Engineer: The target is the bacterial toxin RelE: MQTIVELPEFIKRASNLLKDGEKASIINYLAFHPQAGDLIQGTGGIRKLRWSAQGKGKSGGVRVIYYYHNGCVPLFLLTVFGKGEKANISKSERNELSKLTELLLKRYGG

The starting binder is an antibody Fv: VH: QVQLVQSGAEVKKPGASVKVSCKASGYTILVFGINWVRQAPGQGLEWMGEILLFSGGTYYDEKFQGRVTMTRDTSISTAYMELSRLRSDDTAVYYCARDEFEYGSGLAYWGQGTTVTVSS VL: DIQMTQSPSFLSASVGDRVTITCRASQSIGTSLAWYQQKPEKAPKRLIYKASNLASGVPSRFSGSGSGTEFTLTISSLQPEDFATYYCQQDYNTLPTFGQGTKLEIK

Computed backbone of the complex, before any changes:
Amino acid sequence: MQTIVELPEFIKRASNLLKDGEKASIINYLAFHPQAGDLIQGTGGIRKLRWSAQGKGKSGGVRVIYYYHNGCVPLFLLTVFGKGEKANISKSERNELSKLTELLLKRYGG
Amino acid sequence: QVQLVQSGAEVKKPGASVKVSCKASGYTILVFGINWVRQAPGQGLEWMGEILLFSGGTYYDEKFQGRVTMTRDTSISTAYMELSRLRSDDTAVYYCARDEFEYGSGLAYWGQGTTVTVSS
Amino acid sequence: DIQMTQSPSFLSASVGDRVTITCRASQSIGTSLAWYQQKPEKAPKRLIYKASNLASGVPSRFSGSGSGTEFTLTISSLQPEDFATYYCQQDYNTLPTFGQGTKLEIK
């Protein structure tokens, strides 16, 4: 079973965007399906998972941004976006995320 | 290695606005919250608000709601706090501060502070 | 809004003394509490996070304890550089708040 670590931005965003139990459902799903989200190019392994929150369809749900490397490194929940919040992650943002994934791997990857 | 560097001191008149910057070095600011905390002369620390840098989400203390705006520019790793309709009791040192990777880590890194003086 | 109350507001002590500062939350915050030290004209410095974890580079004479609504910061043997103002802060929710501070002065 995959170890999951929630970063502060995810915790705070999820408290606003997700109903009771939905955060736990996302965490359980990713614990068993860590590669389910789509890879974001140029980030070193950050993924985007679409999740239907609050009974809204995919266009009305949330997008969970997370880092997965392998079963020996924790899966990091970075943030979550609501509908229409951040359509794309820019090239400069992807470059910064790549620096973050390198750091997380160094710190937690052994 | 992690440093938060704030803009220089400001002198303002009542009714004006001030915008303080906080530049982070070391990492992308995308996964950290930047908090703003002020301290009036001889007084304690007062939390003003936080901006979550990846989403842009903001949380303000009710005392400042309507007068404070927190923004960021992720391309230059910089957060901003703007306080409008300044009063003499807004005279304070304004700090930016950043958390760490783990939730509940408190404010691990602090800027040097920006003195804002509001006087007629 | 979670209110944090520190006691005492002022404390006079001598080098070598054991000092305890108390922080009380208006509702349960689990262990979501940090302690800061601030010297005159300096930014605060984190001492303790999650109620009892010592921050990197902080001397082991500092310790924190407590959970729920009652928390303590202890300095086991006061040193000259420990004369400062100390603040607790809850970070349980999106509206963190500070205690009013405890000024620790030399006796």
């Amino acid at each position: 079973m995959q170890t999951i670590v929630e970063l502060p931005e995810f915790i705070k965003r999820a408290s606003n965007l997700l109903k009771d139990g939905e955060k736990a459902s996302i965490i359980n799903y990713l614990a068993f399906h860590p590669q389910a989200g789509d890879l974001i190019q140029g980030t070193g392994g950050i993924r985007k998972l679409r999740w239907s929150a609050q009974g809204k369809g995919k266009s009305g749900g949330v997008r969970v941004i997370y880092y997965y490397h392998n079963g020996c490194v924790p899966l990091f929940l970075l943030t979550v976006f609501g509908k229409g919040e951040k359509a794309n992650i820019s090239k400069s943002e992807r470059n910064e995320l790549s620096k973050l994934t390198e750091l997380l791997l160094k710190r937690y990857g052994g | 290695q992690v440093q938060l560097v704030q803009s220089g001191a400001e002198v303002k008149k009542p009714g004006a606005s001030v915008k303080v910057s906080c530049k982070a070095s070391g990492y992308t600011i995308l996964v950290f919250g930047i908090n703003w905390v002020r301290q009036a002369p001889g007084q304690g620390l007062e939390w003003m608000g936080e901006i979550l840098l990846f989403s842009g989400g903001t949380y303000y203390d009710e005392k400042f709601q309507g007068r404070v705006t927190m923004t960021r520019d992720t391309s230059i790793s910089t957060a901003y706090m703007e306080l409008s309709r300044l009063r003499s009791d807004d005279t304070a040192v304004y700090y930016c501060a950043r958390d760490e990777f783990e939730y509940g880590s408190g404010l691990a890194y602090w800027g040097q502070g920006t003195t804002v003086t509001v006087s007629s | 809004d979670i209110q944090m109350t520190q006691s005492p507001s002022f404390l006079s002590a001598s080098v070598g003394d054991r000092v305890t500062i108390t922080c009380r939350a208006s509702q349960s915050i689990g262990t979501s509490l940090a302690w800061y030290q601030q010297k005159p004209e300096k930014a605060p410095k984190r001492l303790i996070y999650k109620a009892s974890n010592l921050a990197s580079g902080v001397p082991s004479r500092f310790s924190g304890s407590g959970s729920g609504t009652e928390f303590t910061l202890t300095i086991s043997s006061l040193q000259p550089e420990d004369f400062a103002t100390y603040y607790c802060q809850q970070d349980y929710n999106t509206l963190p708040t500070f205690g009013q501070g405890t000024k620790l002065e030399i006796k």

How does it sit on the target?

Analyst: Every structure and binding effect here, however plausible, is computed rather than measured. H: and L: mark the binder's heavy and light chains, target residues have no prefix, and numbering is sequential along each chain.

In CDR-H1, H:Y27, H:T28, H:L30 and H:V31 lie along the target helix that carries E93 through L103. In CDR-H2, H:F54 nestles among I65, T79, F81, K86, I89 and L97, while H:E50, H:L52, H:S55 and H:Y59 face the helix bearing E9, K12, R13 and N16. From CDR-H3, H:F101 meets L103, L104 and R107, and H:Y103 covers P8 and I11.

Engineer: If the first step is H:F54Y, what do you anticipate for binding?

Analyst: A predicted decline. The phenylalanine fills a largely nonpolar pocket while its backbone hydrogen-bonds to E9. The tyrosine variant has no reliable pose, so I can only infer that the added hydroxyl is awkward to bury there.

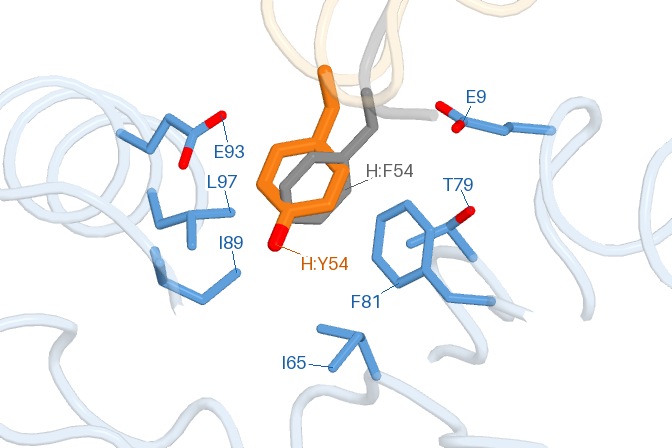
H:F54Y, with the old side chain gray, the new one orange, and target residues including E9, I65, F81 and L97 blue. In every panel, a dashed line is a polar contact in that particular model; the text goes by what most predictions agree on, which may be fewer bonds.

Engineer: Would H:L30K help or hurt?

Analyst: It is predicted to hurt. The leucine rests against E93, E96 and L97. Lysine might seem a match for the glutamates, but its placement is uncertain. The spot probably rewards nonpolar contact with L97 and the glutamates' carbon stems more than an opposite charge.

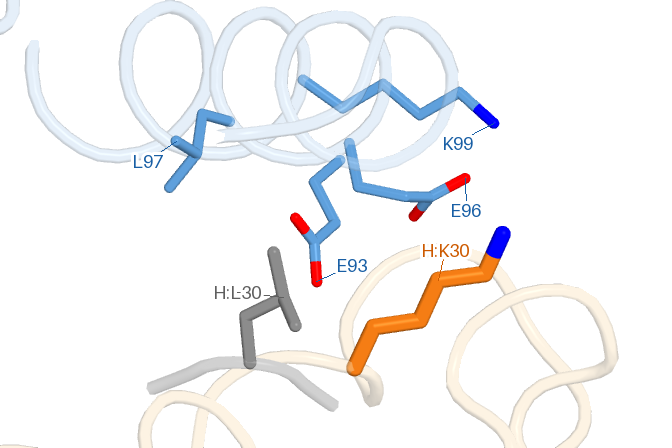
H:L30K laid onto the earlier design's pose, with target E93, E96, L97 and K99.

Engineer: Tag H:F101D as better, worse or a tie.

Analyst: Worse, by prediction. The ring lies against L103, L104 and R107, and no dependable pose emerges with aspartate. A short, charged group is presumably a poor cover for leucines, even with an arginine nearby.

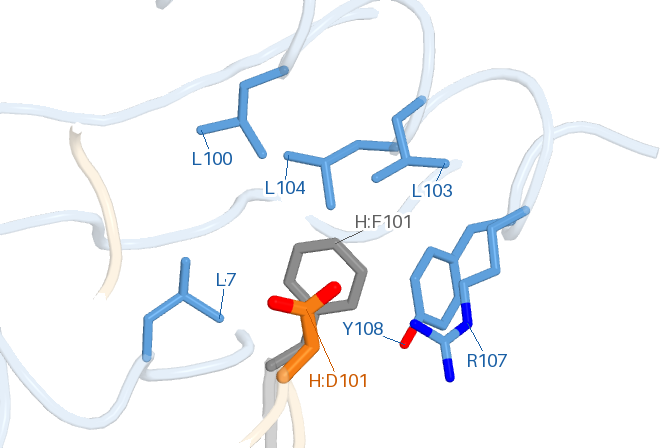
H:F101D laid onto the earlier design's pose, near target L103, L104 and R107.

Engineer: In short, what is the expected effect of H:L53D?

Analyst: It is expected to diminish binding. The leucine only grazes E9, so lost packing explains little. Repulsion between aspartate and E9 is plausible, though the variant's geometry is too uncertain to confirm it.

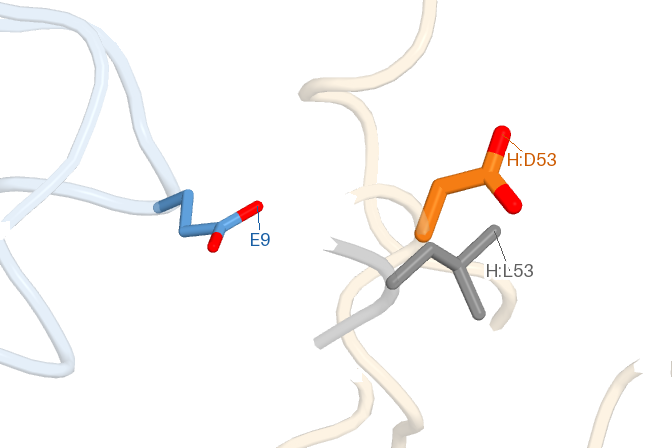
H:L53D beside target E9.

Engineer: What would you anticipate from H:E102V?

Analyst: Essentially no change in predicted binding. Glutamate and valine both just brush P8, so the interface seems indifferent to the lost charge. The starting design is still the best design so far.

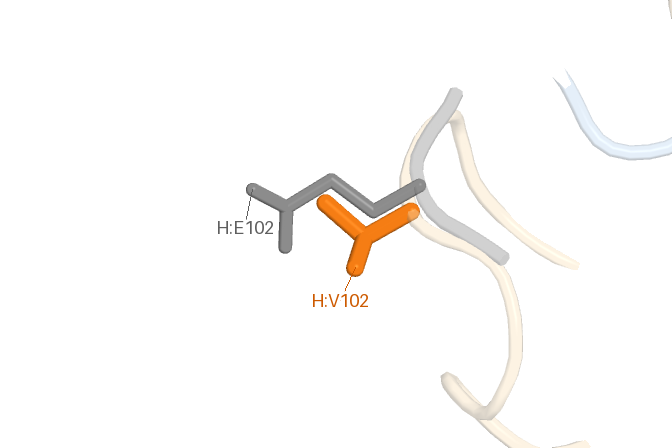
H:E102V, with no target residue close enough to be drawn.

Engineer: Does H:G57E help or hurt the interaction?

Analyst: It helps in the prediction. Glycine hardly reaches R13, whereas glutamate forms a salt bridge with it and a hydrogen bond to N16. Elsewhere, H:T28 gains a hydrogen bond to the backbone of E96. The likely benefit is a side chain that spans the gap to the target helix. This variant becomes the best design so far and the basis for the next step.

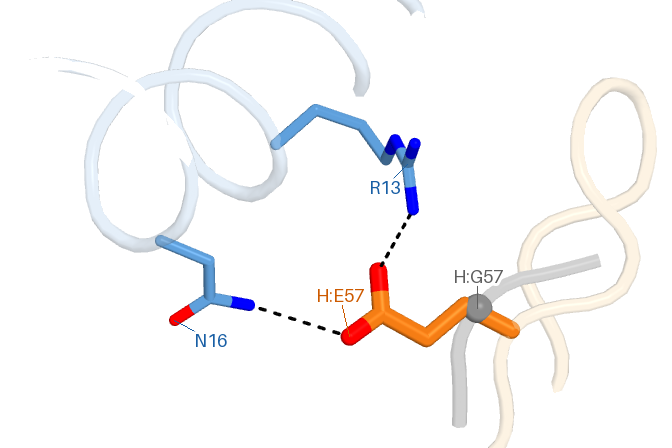
H:G57E with target R13 and N16.

Engineer: Better, worse or a tie for H:F54W?

Analyst: A predicted tie. In the current design, phenylalanine contacts T79, F81, I89 and L97. Tryptophan gives up I89 but adds I65, L78, a hydrogen bond to E93 and a backbone hydrogen bond to E9. Other contacts shift too, including the loss of a salt bridge between H:D99 and K12. The pocket apparently accepts a larger ring, which suggests that size alone is not tyrosine's problem. Phenylalanine stays.

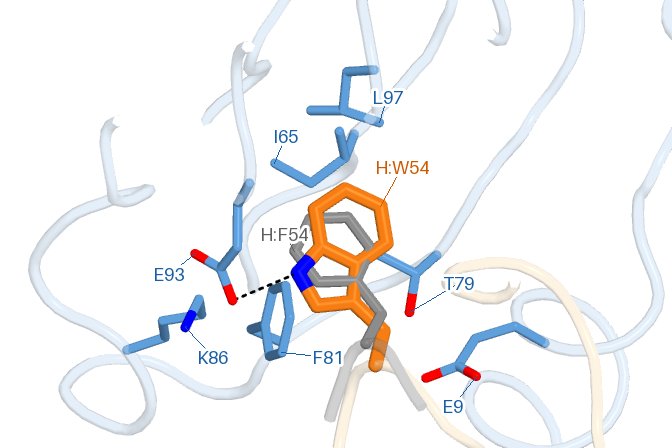
H:F54W among target E9, I65, T79, F81, E93 and L97.

Engineer: What effect should I expect from H:L52Q?

Analyst: Expect much weaker binding. The leucine lies across E9, K12 and R13, and the glutamine variant cannot be placed with confidence. Those target residues have charged tips but hydrocarbon stems, which likely form a shelf better suited to leucine than to a polar amide.

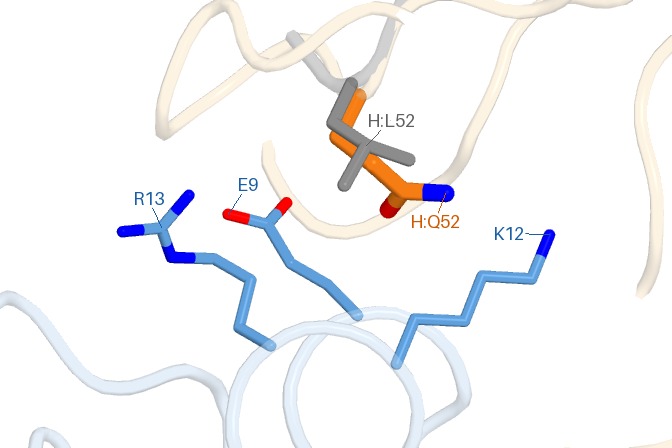
H:L52Q against target E9, K12 and R13.

Engineer: Suppose the substitution is H:S55G. What do you anticipate?

Analyst: A decline in computed binding. Serine hydrogen-bonds to E9 through both backbone and side chain, and touches R13 and F81. Glycine keeps only the backbone bond. Some packing is gained elsewhere, but H:T28 loses its hold on E96 and L100. The missing hydroxyl is the simplest explanation, perhaps along with a looser loop.

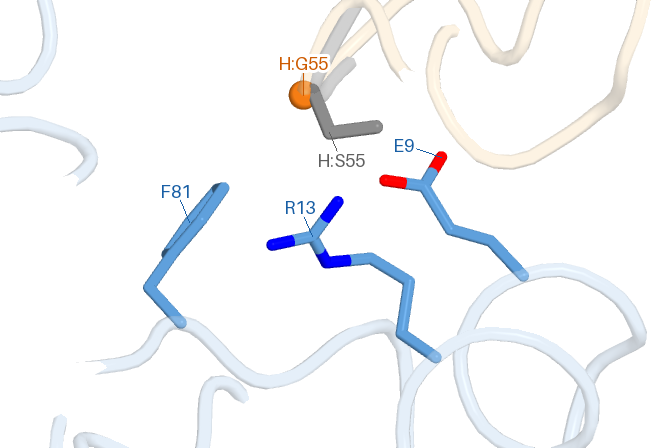
H:S55G with target E9, R13 and F81.

Engineer: Would H:E100D help or hurt?

Analyst: It is predicted to help. Either acid only skims P8, and the other change is that H:F101 loses contact with L103, so the contacts don't explain the gain. The best design so far now carries H:G57E and H:E100D.

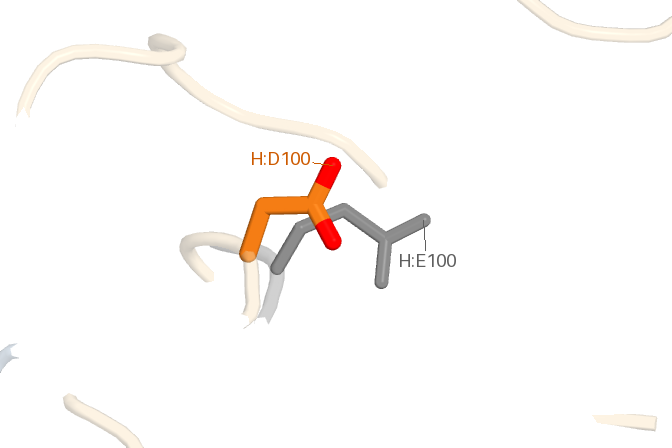
H:E100D, with no target residue near enough to show.

Engineer: Which tag fits H:Y59Q: better, worse or tie?

Analyst: Worse, as modelled. Tyrosine hydrogen-bonds to N16, while glutamine makes no lasting contact with the target. H:E50 and H:E57 gain some packing, but H:S55 loses its side-chain bond to E9. Glutamine can form hydrogen bonds too, yet it may lack the reach and rigidity to do so here.

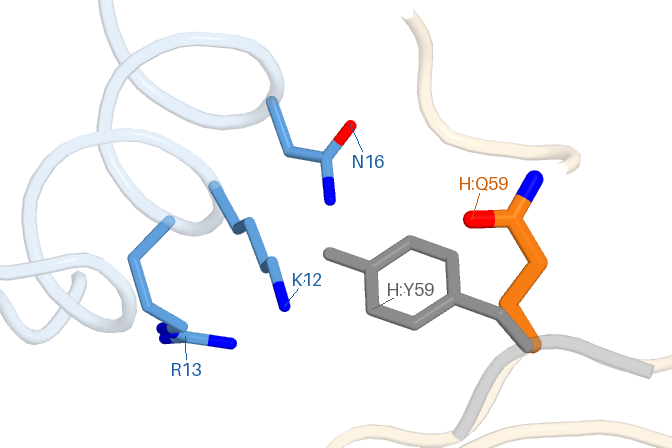
H:Y59Q near target K12, R13 and N16.

Engineer: Briefly, what is H:S55L expected to do?

Analyst: It is expected to diminish binding sharply. Serine sits against R13 and hydrogen-bonds to E9. With leucine there is no trustworthy pose. It removes the hydroxyl, as glycine does, and its bulk probably crowds a tight site as well.

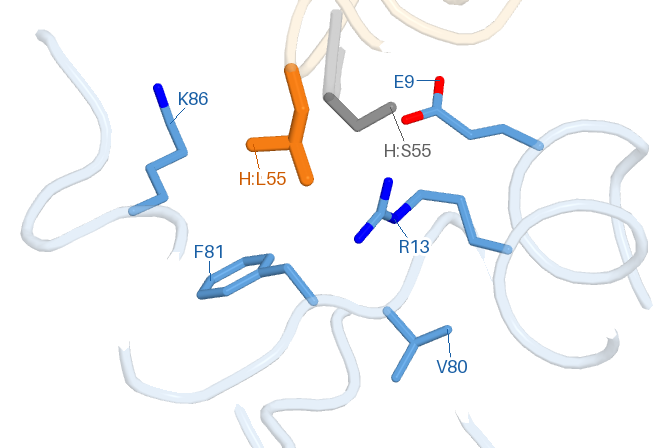
H:S55L among target E9, R13, V80, F81 and K86.

Engineer: What outcome would you anticipate for H:L52E?

Analyst: A large predicted decline. Glutamate could in principle pair with K12 or R13, but no clear arrangement replaces leucine's packing on them and on E9. Since neutral glutamine also fares badly, the shared cause is probably the loss of nonpolar surface.

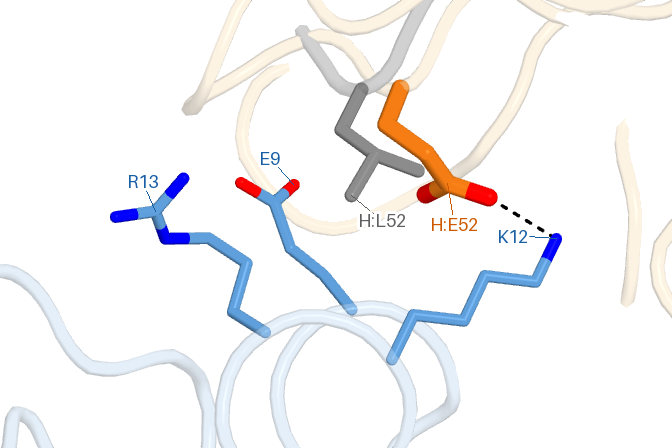
H:L52E facing target E9, K12 and R13.

Engineer: Does H:Y103V help or hurt?

Analyst: It hurts predicted binding badly. The tyrosine spans P8, I11 and K12, whereas valine reaches only I11. Being hydrophobic seems insufficient here without the length and breadth of the ring.

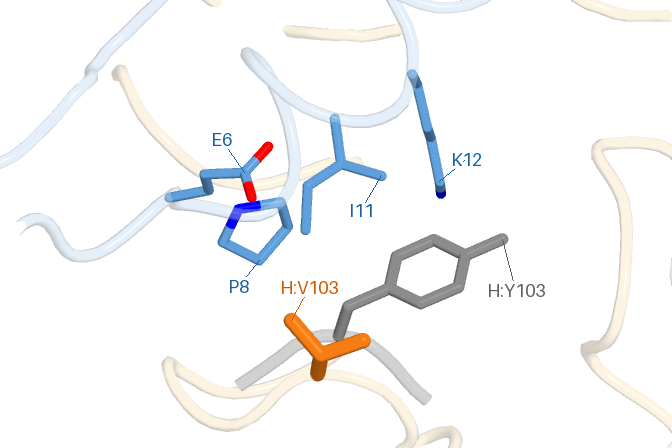
H:Y103V with target E6, P8, I11 and K12.

Engineer: Tag H:T28P: better, worse or tie.

Analyst: Far better, by prediction. Threonine hydrogen-bonds to the side chain and backbone of E96 and touches L100. Proline gives up those bonds and lies against K99, L100 and L103. Next door, H:I29 takes over E96 with packing and a backbone hydrogen bond, while H:Y27 leaves L103. Proline's nonpolar ring likely suits this leucine-rich helix face and may also steady the loop. It joins H:G57E and H:E100D in the best design so far.

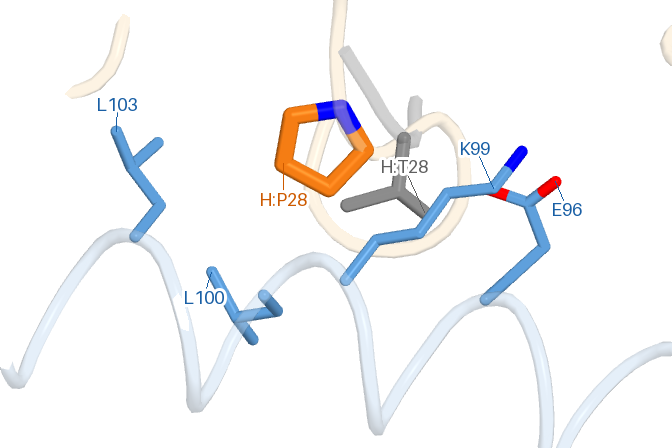
H:T28P beside target E96, K99, L100 and L103.

Engineer: For my report, what is the expected effect of H:S55D?

Analyst: It is expected to diminish binding greatly. Aspartate gains a salt bridge to R13, but replaces serine's hydrogen bonds to E9 with a negative charge close to that glutamate. H:F54 also loses its backbone bond to E9, and H:E57 its bond to N16. Disrupting the bonds around E9 apparently costs far more than the new pairing returns.

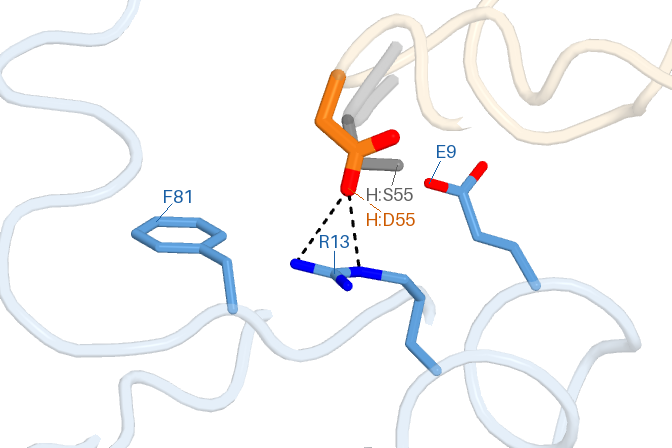
H:S55D with target E9, R13 and F81.

Engineer: If the substitution is H:E57Y, what do you anticipate?

Analyst: Essentially no predicted change. Tyrosine trades the salt bridge to R13 and the hydrogen bond to N16 for packing against R13. Among other shifts, H:T74 gains a hydrogen bond to E93 and H:P28 loses K99. This suggests that engaging R13 matters more than doing so by charge. Glutamate stays.

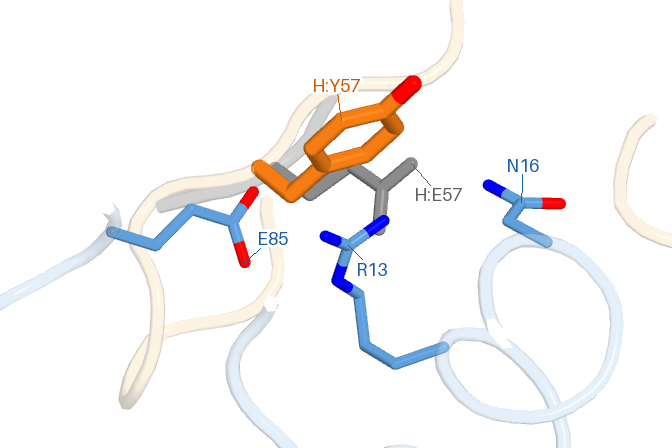
H:E57Y near target R13, N16 and E85.

Engineer: Which design is best overall?

Analyst: The one carrying H:T28P, H:G57E and H:E100D. It is predicted to bind far better than the start, and its interface is modelled with confidence: VH: QVQLVQSGAEVKKPGASVKVSCKASGYPILVFGINWVRQAPGQGLEWMGEILLFSGETYYDEKFQGRVTMTRDTSISTAYMELSRLRSDDTAVYYCARDDFEYGSGLAYWGQGTTVTVSS VL: DIQMTQSPSFLSASVGDRVTITCRASQSIGTSLAWYQQKPEKAPKRLIYKASNLASGVPSRFSGSGSGTEFTLTISSLQPEDFATYYCQQDYNTLPTFGQGTKLEIK

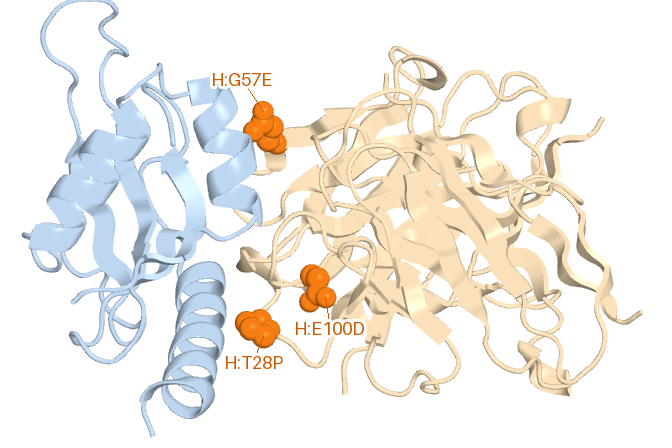
The whole final complex, with the target pale blue, the binder pale orange, and side chains that differ from the start as orange spheres.

Engineer: What does this target want from a binder?

Analyst: The predictions favor a heavy chain that covers nonpolar surface and adds well-placed polar contacts. The light chain contributes only L:T94 against K12.

On the target helix around L100, they favor proline at H:28 and nonpolar leucine at H:30. The pocket around F81 and L97 takes phenylalanine or tryptophan at H:54. In CDR-H3, they favor the rings of H:Y103, over P8, I11 and K12, and H:F101, which ends up against L7 and F76. Aspartate is preferred to glutamate at H:100 for unclear reasons, while H:102 accepts glutamate or valine.

Along the helix from E9 to N16, they favor leucine at H:52, the small hydroxyl of serine at H:55, tyrosine at H:59, and a side chain at H:57 that reaches R13, whether glutamate or tyrosine.

They argue against putting charged or polar groups in place of H:L30, H:L52, H:L53 or H:F101, adding a hydroxyl to H:F54, shortening H:Y59 or H:Y103, and making H:S55 smaller, bulkier or acidic. A nearby opposite charge on the target is, in these predictions, a poor reason to give up nonpolar packing or the hydrogen bonds to E9.